Target, a bacterial DUF503 domain-containing protein: MLLYLELKIFIRSSHSLKDKRQVVHSIKDRLKSRYNLSVSELNSDNKWQTATLGIAYVGQDGKDMERMKRNIEENIYLNGNAEILSVKEEIL

Starting nanobody: QVQLVESGGGLVQPGGRLRLSCAASGFISRFGPVQWYRQSPGTERELVAAIGRNGRFSDYGDSVKGRFTISRDNAKTTVYLEMNSLKPEDTATYYCSAYRHLTQYWGRGTQVTVSS

Modelled complex:
């Protein structure tokens, strides 16, 4: 089964595009290093405090998908510098 | 099963105010971000306001900035939308949405009508 997520996130304390890139890079690296998933930043707008992440995960069943969603959520909130604003989900 | 329930809609004159409430069958504080959307017949659903899990971030659609305020009281398990300086263009069904573990839940909506 394929889980696809689009997460729009807010980066607290971002004062520049450089600050945003550092936080986004850290989140992406942590997700890729901890889990067997693909993650990319998608172009959505030019705001320096928001970013959109596309995440793809191949899982075994619905229970595995729910576990991975909880793990992704925990990872994004880990350092207290990012907030999830919205989620778009597709299962393929 | 989680149920979101909106309340506080109604008929109001232009320039008037309303407060919408969104509550969950558990506690809304068990949810991540919460959003208000609105939709008029024949239009696409529009994001009105959003508030983060800890209540420290909020954002608004351009057409409601300065007039609407979103807040949450996790101790009372409720999220509010204060709507001031209401205009006929604000007439719509207003929906509450909340995320728990990245899964989105929706309320049934509450009607707001702004008419003289």
């Amino acid at each position: 089964m394929l889980l696809y997520l689009e997460l729009k996130i807010f980066i607290r304390s971002s004062h520049s595009l450089k600050d945003k890139r550092q936080v986004v890079h850290s989140i992406k690296d942590r997700l890729k290093s901890r889990y067997n998933l693909s993650v990319s930043e998608l172009n959505s707008d030019n705001k320096w405090q928001t970013a959109t992440l596309g995440i793809a995960y191949v899982g075994q069943d619905g229970k595995d998908m729910e576990r991975m969603k909880r793990n992704i959520e925990e990872n994004i909130y880990l350092n207290g510098n990012a907030e999830i604003l919205s989620v778009k989900e597709e299962i393929l | 099963q989680v149920q979101l329930v909106e309340s506080g809609g109604g008929l109001v004159q232009p320039g008037g105010r309303l407060r919408l409430s969104c509550a969950a069958s558990g506690f809304i504080s068990r949810f991540g971000p919460v959003q208000w959307y609105r939709q008029s017949p024949g239009t696409e659903r529009e994001l009105v306001a959003a508030i983060g899990r800890n209540g420290r971030f909020s954002d608004y659609g351009d057409s409601v900035k300065g007039r609407f305020t979103i807040s949450r009281d996790n101790a009372k398990t409720t999220v509010y939308l204060e709507m001031n300086s209401l205009k006929p263009e604000d007439t719509a069904t207003y929906y509450c949405s909340a995320y728990r573990h990245l899964t989105q839940y929706w309320g049934r909506g509450t009607q707001v009508t702004v008419s003289s």

The site combines a helix carrying target Lys69, Ile72 and Glu73 with a strand running from Glu83 to Val87, near Phe10 and Arg12. The nanobody's CDR3 spans helix and strand, while CDR1 and CDR2 cover the strand side. Numbering is sequential along each chain, not by an antibody scheme.

Nothing here is measured: all structures and effects come from prediction. Each mutant is built on the baseline, the best design so far.

## Mutant 1

With Leu102→Ile in CDR3, predicted binding drops sharply. The leucine lies against target Lys69, Ile72, Glu73 and Val87, but the mutant has no reliable pose. Both side chains are equally large and hydrophobic, so shape is the likely issue: isoleucine branches closer to the backbone.

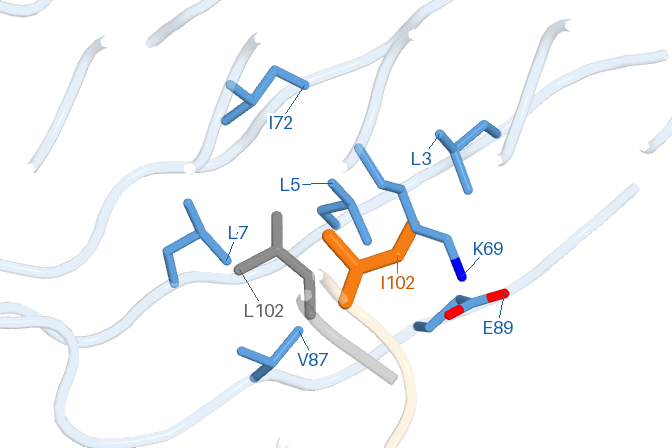
Leu102→Ile overlaid on the earlier pose near Lys69, Ile72 and Val87, with the old side chain gray, the new one orange and target residues blue. Throughout, dashed lines are the polar contacts of just the one model drawn; only those that persist from model to model count as bonds in the text.

## Mutant 2

Given Pro33→Ile/Leu102→Val, affinity will probably fall a long way. Pro33 in CDR1 normally rests on target Ile84 and Leu85, and this mutant cannot be placed with confidence. Valine shares isoleucine's early branch, though either replacement could be responsible.

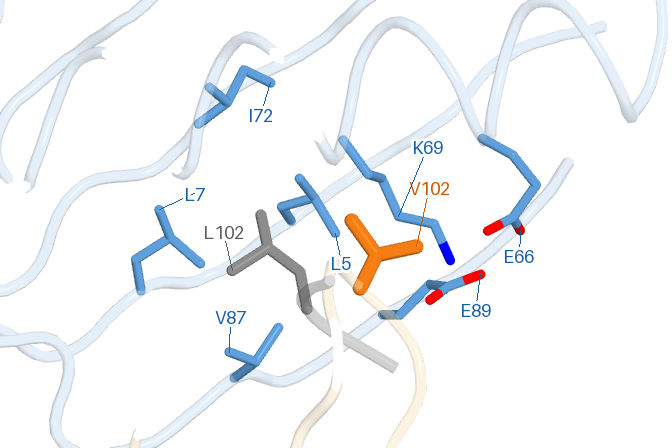
Leu102→Val overlaid on the earlier pose, near target Lys69, Ile72 and Val87.

## Mutant 3

As a result of Gln35→Trp/Phe57→Leu, much of the predicted affinity is lost. Gln35 in CDR1 only grazes target Leu85 and Ser86, while Phe57 in CDR2 covers Phe10 and Leu85. Tryptophan may crowd the strand, but no dependable pose is available to check.

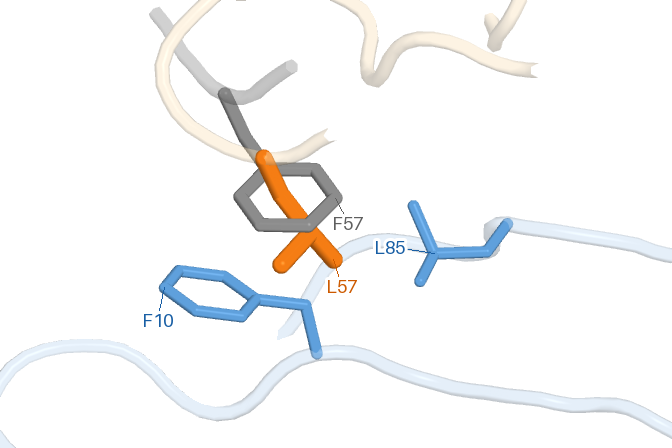
Phe57→Leu beside target Phe10 and Leu85.

## Mutant 4

Under Phe57→Tyr/Leu102→Tyr, modelled affinity goes down steeply. Two hydrophobic contact residues acquire hydroxyls, and the docking becomes uncertain. A bulky, polar-tipped ring may fit poorly between target Ile72 and Val87, although the effects cannot be separated.

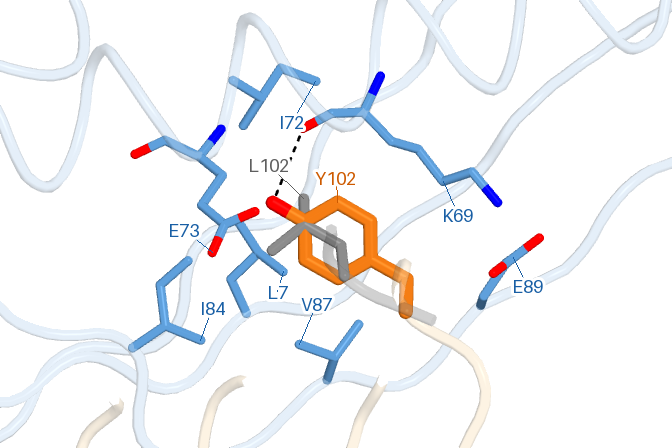
Leu102→Tyr among target Leu7, Lys69, Ile72 and Val87.

## Mutant 5

The Tyr99→Phe/Leu102→Tyr mutant is predicted to bind far less tightly than the baseline. Tyr99 in CDR3 lies on target Ser86 and Val87 and hydrogen-bonds to the Val87 backbone, a bond phenylalanine cannot make. No convincing pose emerges, as with the previous Tyr102 mutant.

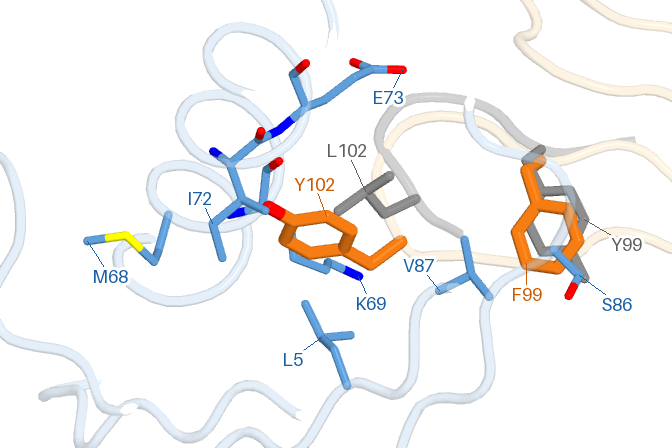
Tyr99→Phe/Leu102→Tyr overlaid on the earlier pose, near target Ile72, Ser86 and Val87.

## Mutant 6

With Asn54→His in CDR2, computed binding goes down. The asparagine only brushes target Arg12 and Glu83. The histidine makes a backbone hydrogen bond to Glu83, and nanobody Asp59 gains a salt bridge to target Lys8, so the contacts leave the decline unexplained.

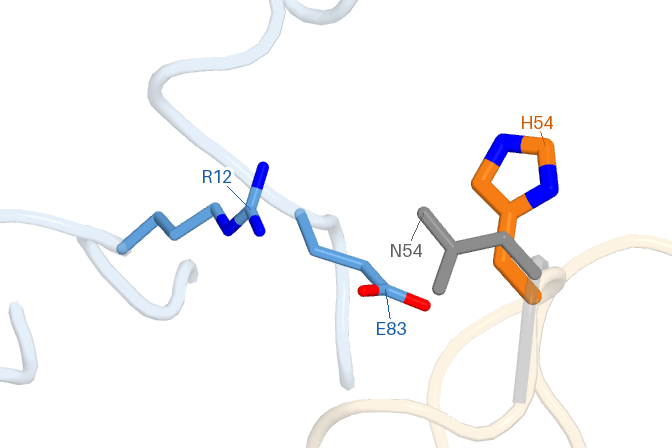
Asn54→His beside target Arg12 and Glu83.

## Mutant 7

Given Arg53→Tyr/His101→Gln, expect a large decrease in affinity. Arg53 in CDR2 leans on target Tyr77 and bonds to Glu83 through a backbone group. His101 in CDR3 lies against Arg70 and hydrogen-bonds to Glu73. The mutant has no trustworthy pose, and either loss could matter.

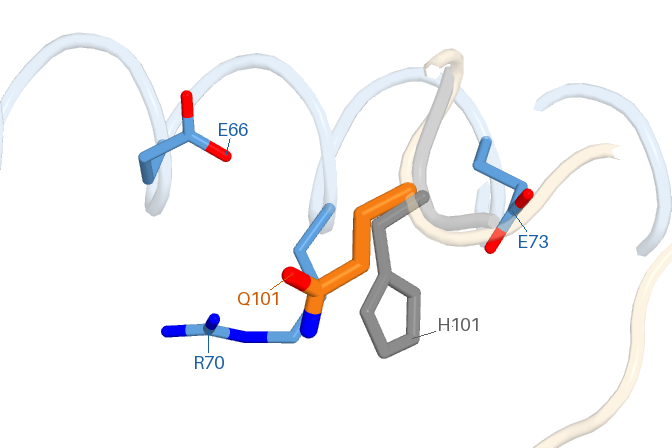
His101→Gln near target Glu66, Arg70 and Glu73.

## Mutant 8

Phe57→Tyr/Leu102→Ser costs a great deal of predicted affinity, and the placement is again unresolved. Serine is small and polar, so it presumably leaves target Ile72 and Val87 poorly covered. Tyr57 may contribute too.

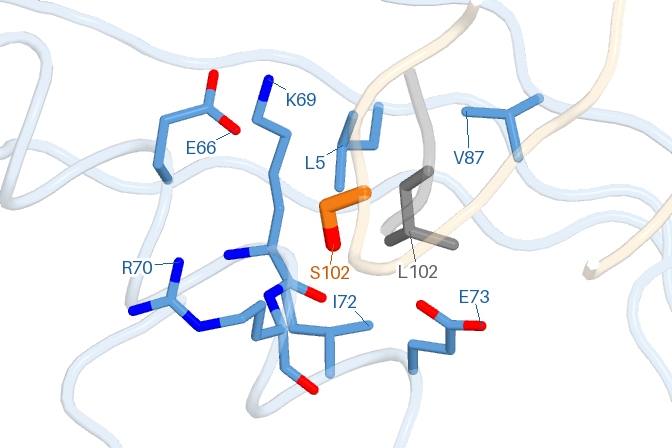
Leu102→Ser near target Lys69, Ile72 and Val87.

## Mutant 9

Under Gln35→Leu/Phe57→Lys, modelled affinity holds about steady, but the nanobody docks differently. Leu35 now meets target Tyr77. Lys57 leaves Phe10 and Leu85 to touch Leu78 and hydrogen-bond to Asn79, close to the like charge of Arg34. This says little about the original pose, and the baseline stays.

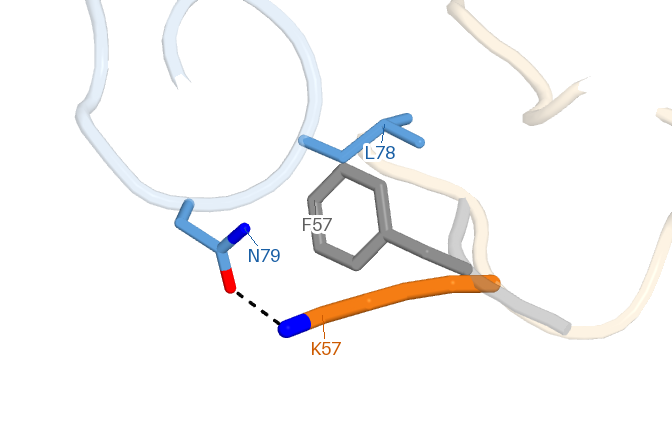
Phe57→Lys near target Leu78 and Asn79, with the old binder overlaid on the new pose.

## Mutant 10

The Gly52→Tyr/Leu102→Met mutant is expected to bind less tightly than the baseline. In CDR2, Tyr52 covers target Glu83 and Leu85, where glycine hardly made contact. Met102 keeps leucine's partners and adds Leu7 and Ile84. However, nanobody Tyr99 loses its Ser86 contact and its bond to Val87, so the added bulk may displace a neighbor.

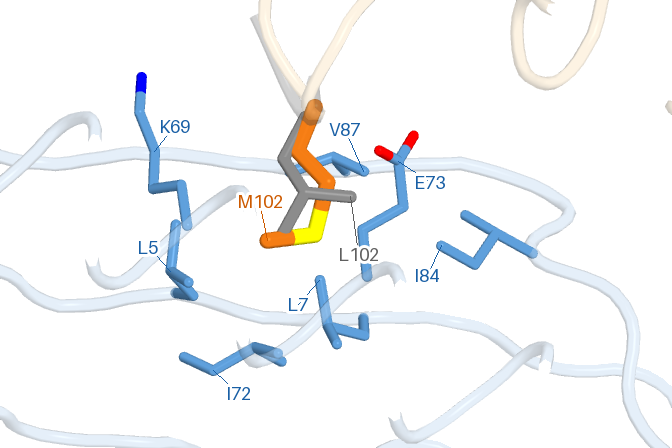
Met102 from Leu102→Met, among target Leu7, Ile72, Ile84 and Val87.

## Mutant 11

With Phe57→Ala/Leu102→Phe, predicted binding weakens. Ala57 keeps target Phe10 but loses Leu85, while Phe102 reaches further, to Leu5, Leu7 and Ile84. Nanobody Thr103 loses its hydrogen bond to Lys69, and Tyr99 leaves Ser86. Filling more of the pocket apparently does not make up for the losses around it.

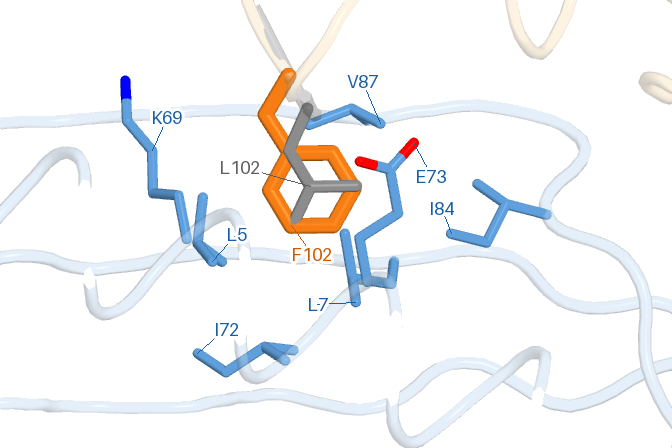
Leu102→Phe among target Leu5, Leu7, Ile72 and Ile84.

## Mutant 12

Given Arg30→Phe/Arg56→His, affinity will probably increase. Position 30 in CDR1 has no steady target contact before or after. In CDR2, Arg56 sits near the like-charged target Arg12, whereas His56 touches and hydrogen-bonds to it, and makes a backbone bond to Glu83. Relief of repulsion is plausible, though neither replacement is tested alone. Both enter the baseline.

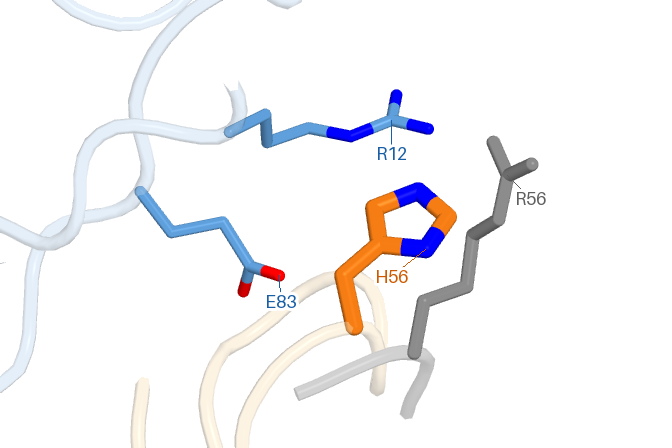
Arg56→His beside target Arg12 and Glu83.

## Mutant 13

As a result of Tyr99→Phe, predicted affinity is lost. The ring still touches target Val87, but gives up both the backbone hydrogen bond and the Ser86 contact. A new salt bridge from nanobody Asp59 to target Lys8 does not appear to compensate.

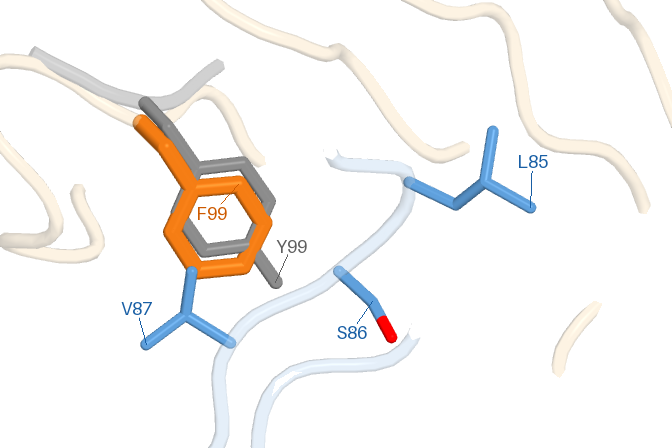
Tyr99→Phe along target Leu85, Ser86 and Val87.

## Mutant 14

Under Tyr99→Leu, modelled affinity goes up. Leucine also lacks the hydrogen bond, so that bond is evidently dispensable, but unlike phenylalanine it keeps both target Ser86 and Val87. Nanobody Gln35 now packs against Ser86, Ala50 against Leu85 and Phe57 against Arg12, although Arg53 and Asn54 lose backbone bonds to Glu83. The smaller side chain may let the nanobody settle against the strand. Leu99 is carried forward.

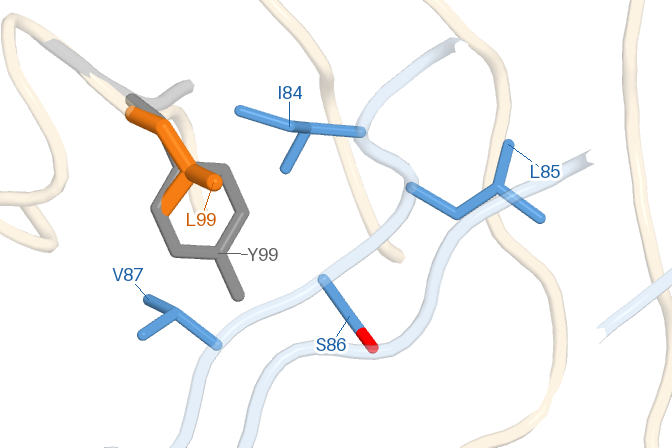
Tyr99→Leu along the target strand from Ile84 to Val87.

## Mutant 15

The Pro33→Ala/Leu102→Met mutant is predicted to bind far less tightly than the baseline, and its pose shifts. Ala33 trades proline's packing on target Ile84 and Leu85 for a backbone bond to Glu83. Met102 gains Val87 but loses Ile72. The new Gln35 and Ala50 contacts with the strand vanish, as does the baseline's Asp59 salt bridge. Proline may help hold the alignment, but it is not replaced alone.

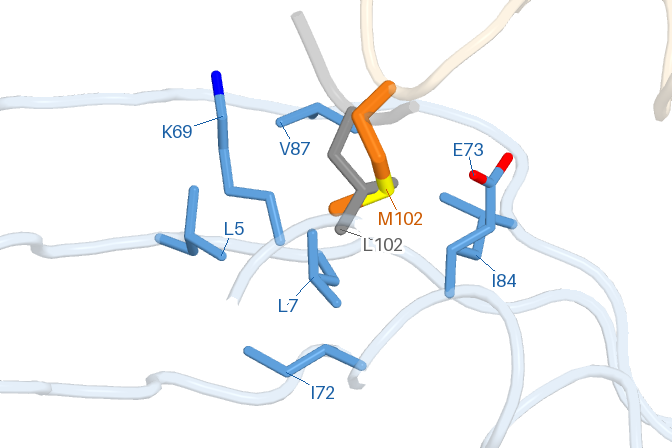
Leu102→Met among target Leu7, Ile72, Ile84 and Val87.

## Mutant 16

With Asn54→Ser/Phe57→Asn, computed binding goes up. Ser54 keeps the hydrogen bond to target Glu83 that Asn54 makes in this baseline, and adds a backbone one. Asn57 gives up phenylalanine's Arg12 contact, stays against Phe10 and Glu83, and also hydrogen-bonds to Glu83. Nanobody Arg53 regains its backbone bond there. Small polar groups seem to suit this acidic residue, and the pair is kept.

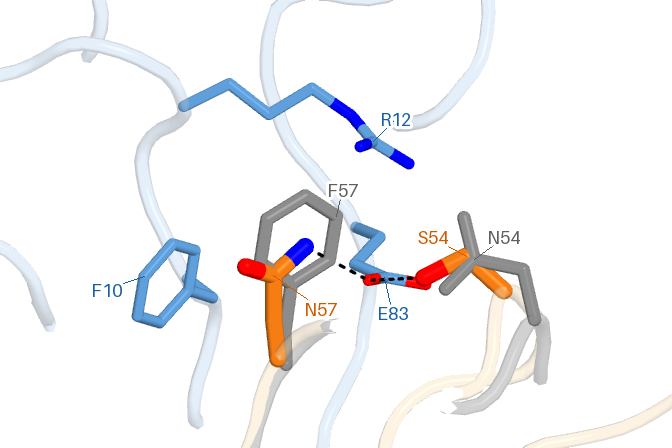
Asn54→Ser/Phe57→Asn near target Phe10, Arg12 and Glu83.

## What the target wants

The best design is mutant 16, carrying Arg30→Phe/Asn54→Ser/Arg56→His/Phe57→Asn/Tyr99→Leu. It has a confidently modelled interface and is predicted to bind far better than the start.

Final sequence: QVQLVESGGGLVQPGGRLRLSCAASGFISFFGPVQWYRQSPGTERELVAAIGRSGHNSDYGDSVKGRFTISRDNAKTTVYLEMNSLKPEDTATYYCSALRHLTQYWGRGTQVTVSS

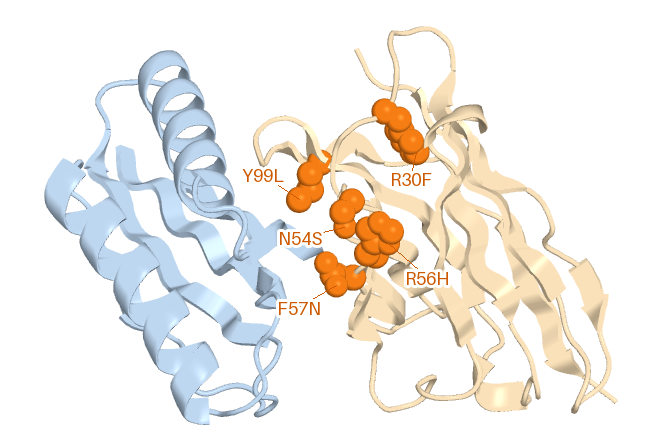
The final complex, with the target pale blue, the binder pale orange and side chains that differ from the start as orange spheres.

The predictions favor leucine at nanobody position 102, between target Leu7, Lys69, Ile72 and Ile84. Every mutant that changes it fares worse, although only isoleucine is tested alone. On the strand, they favor leucine over either aromatic tried at 99, against Ser86 and Val87, and keeping Pro33 against Ile84 and Leu85.

Around this hydrophobic center, the favored contacts are largely polar. Nanobody Ser54, Asn57 and the Arg53 backbone engage target Glu83, Asp59 pairs with Lys8, His101 bonds to Glu73, and Thr103 to Glu66 and Lys69.

The models argue against reshaping position 102, placing histidine at 54 and, more tentatively, leaving a positive charge beside target Arg12. They also caution against adding bulk just to touch more residues, since the larger side chains here often come with lost contacts nearby.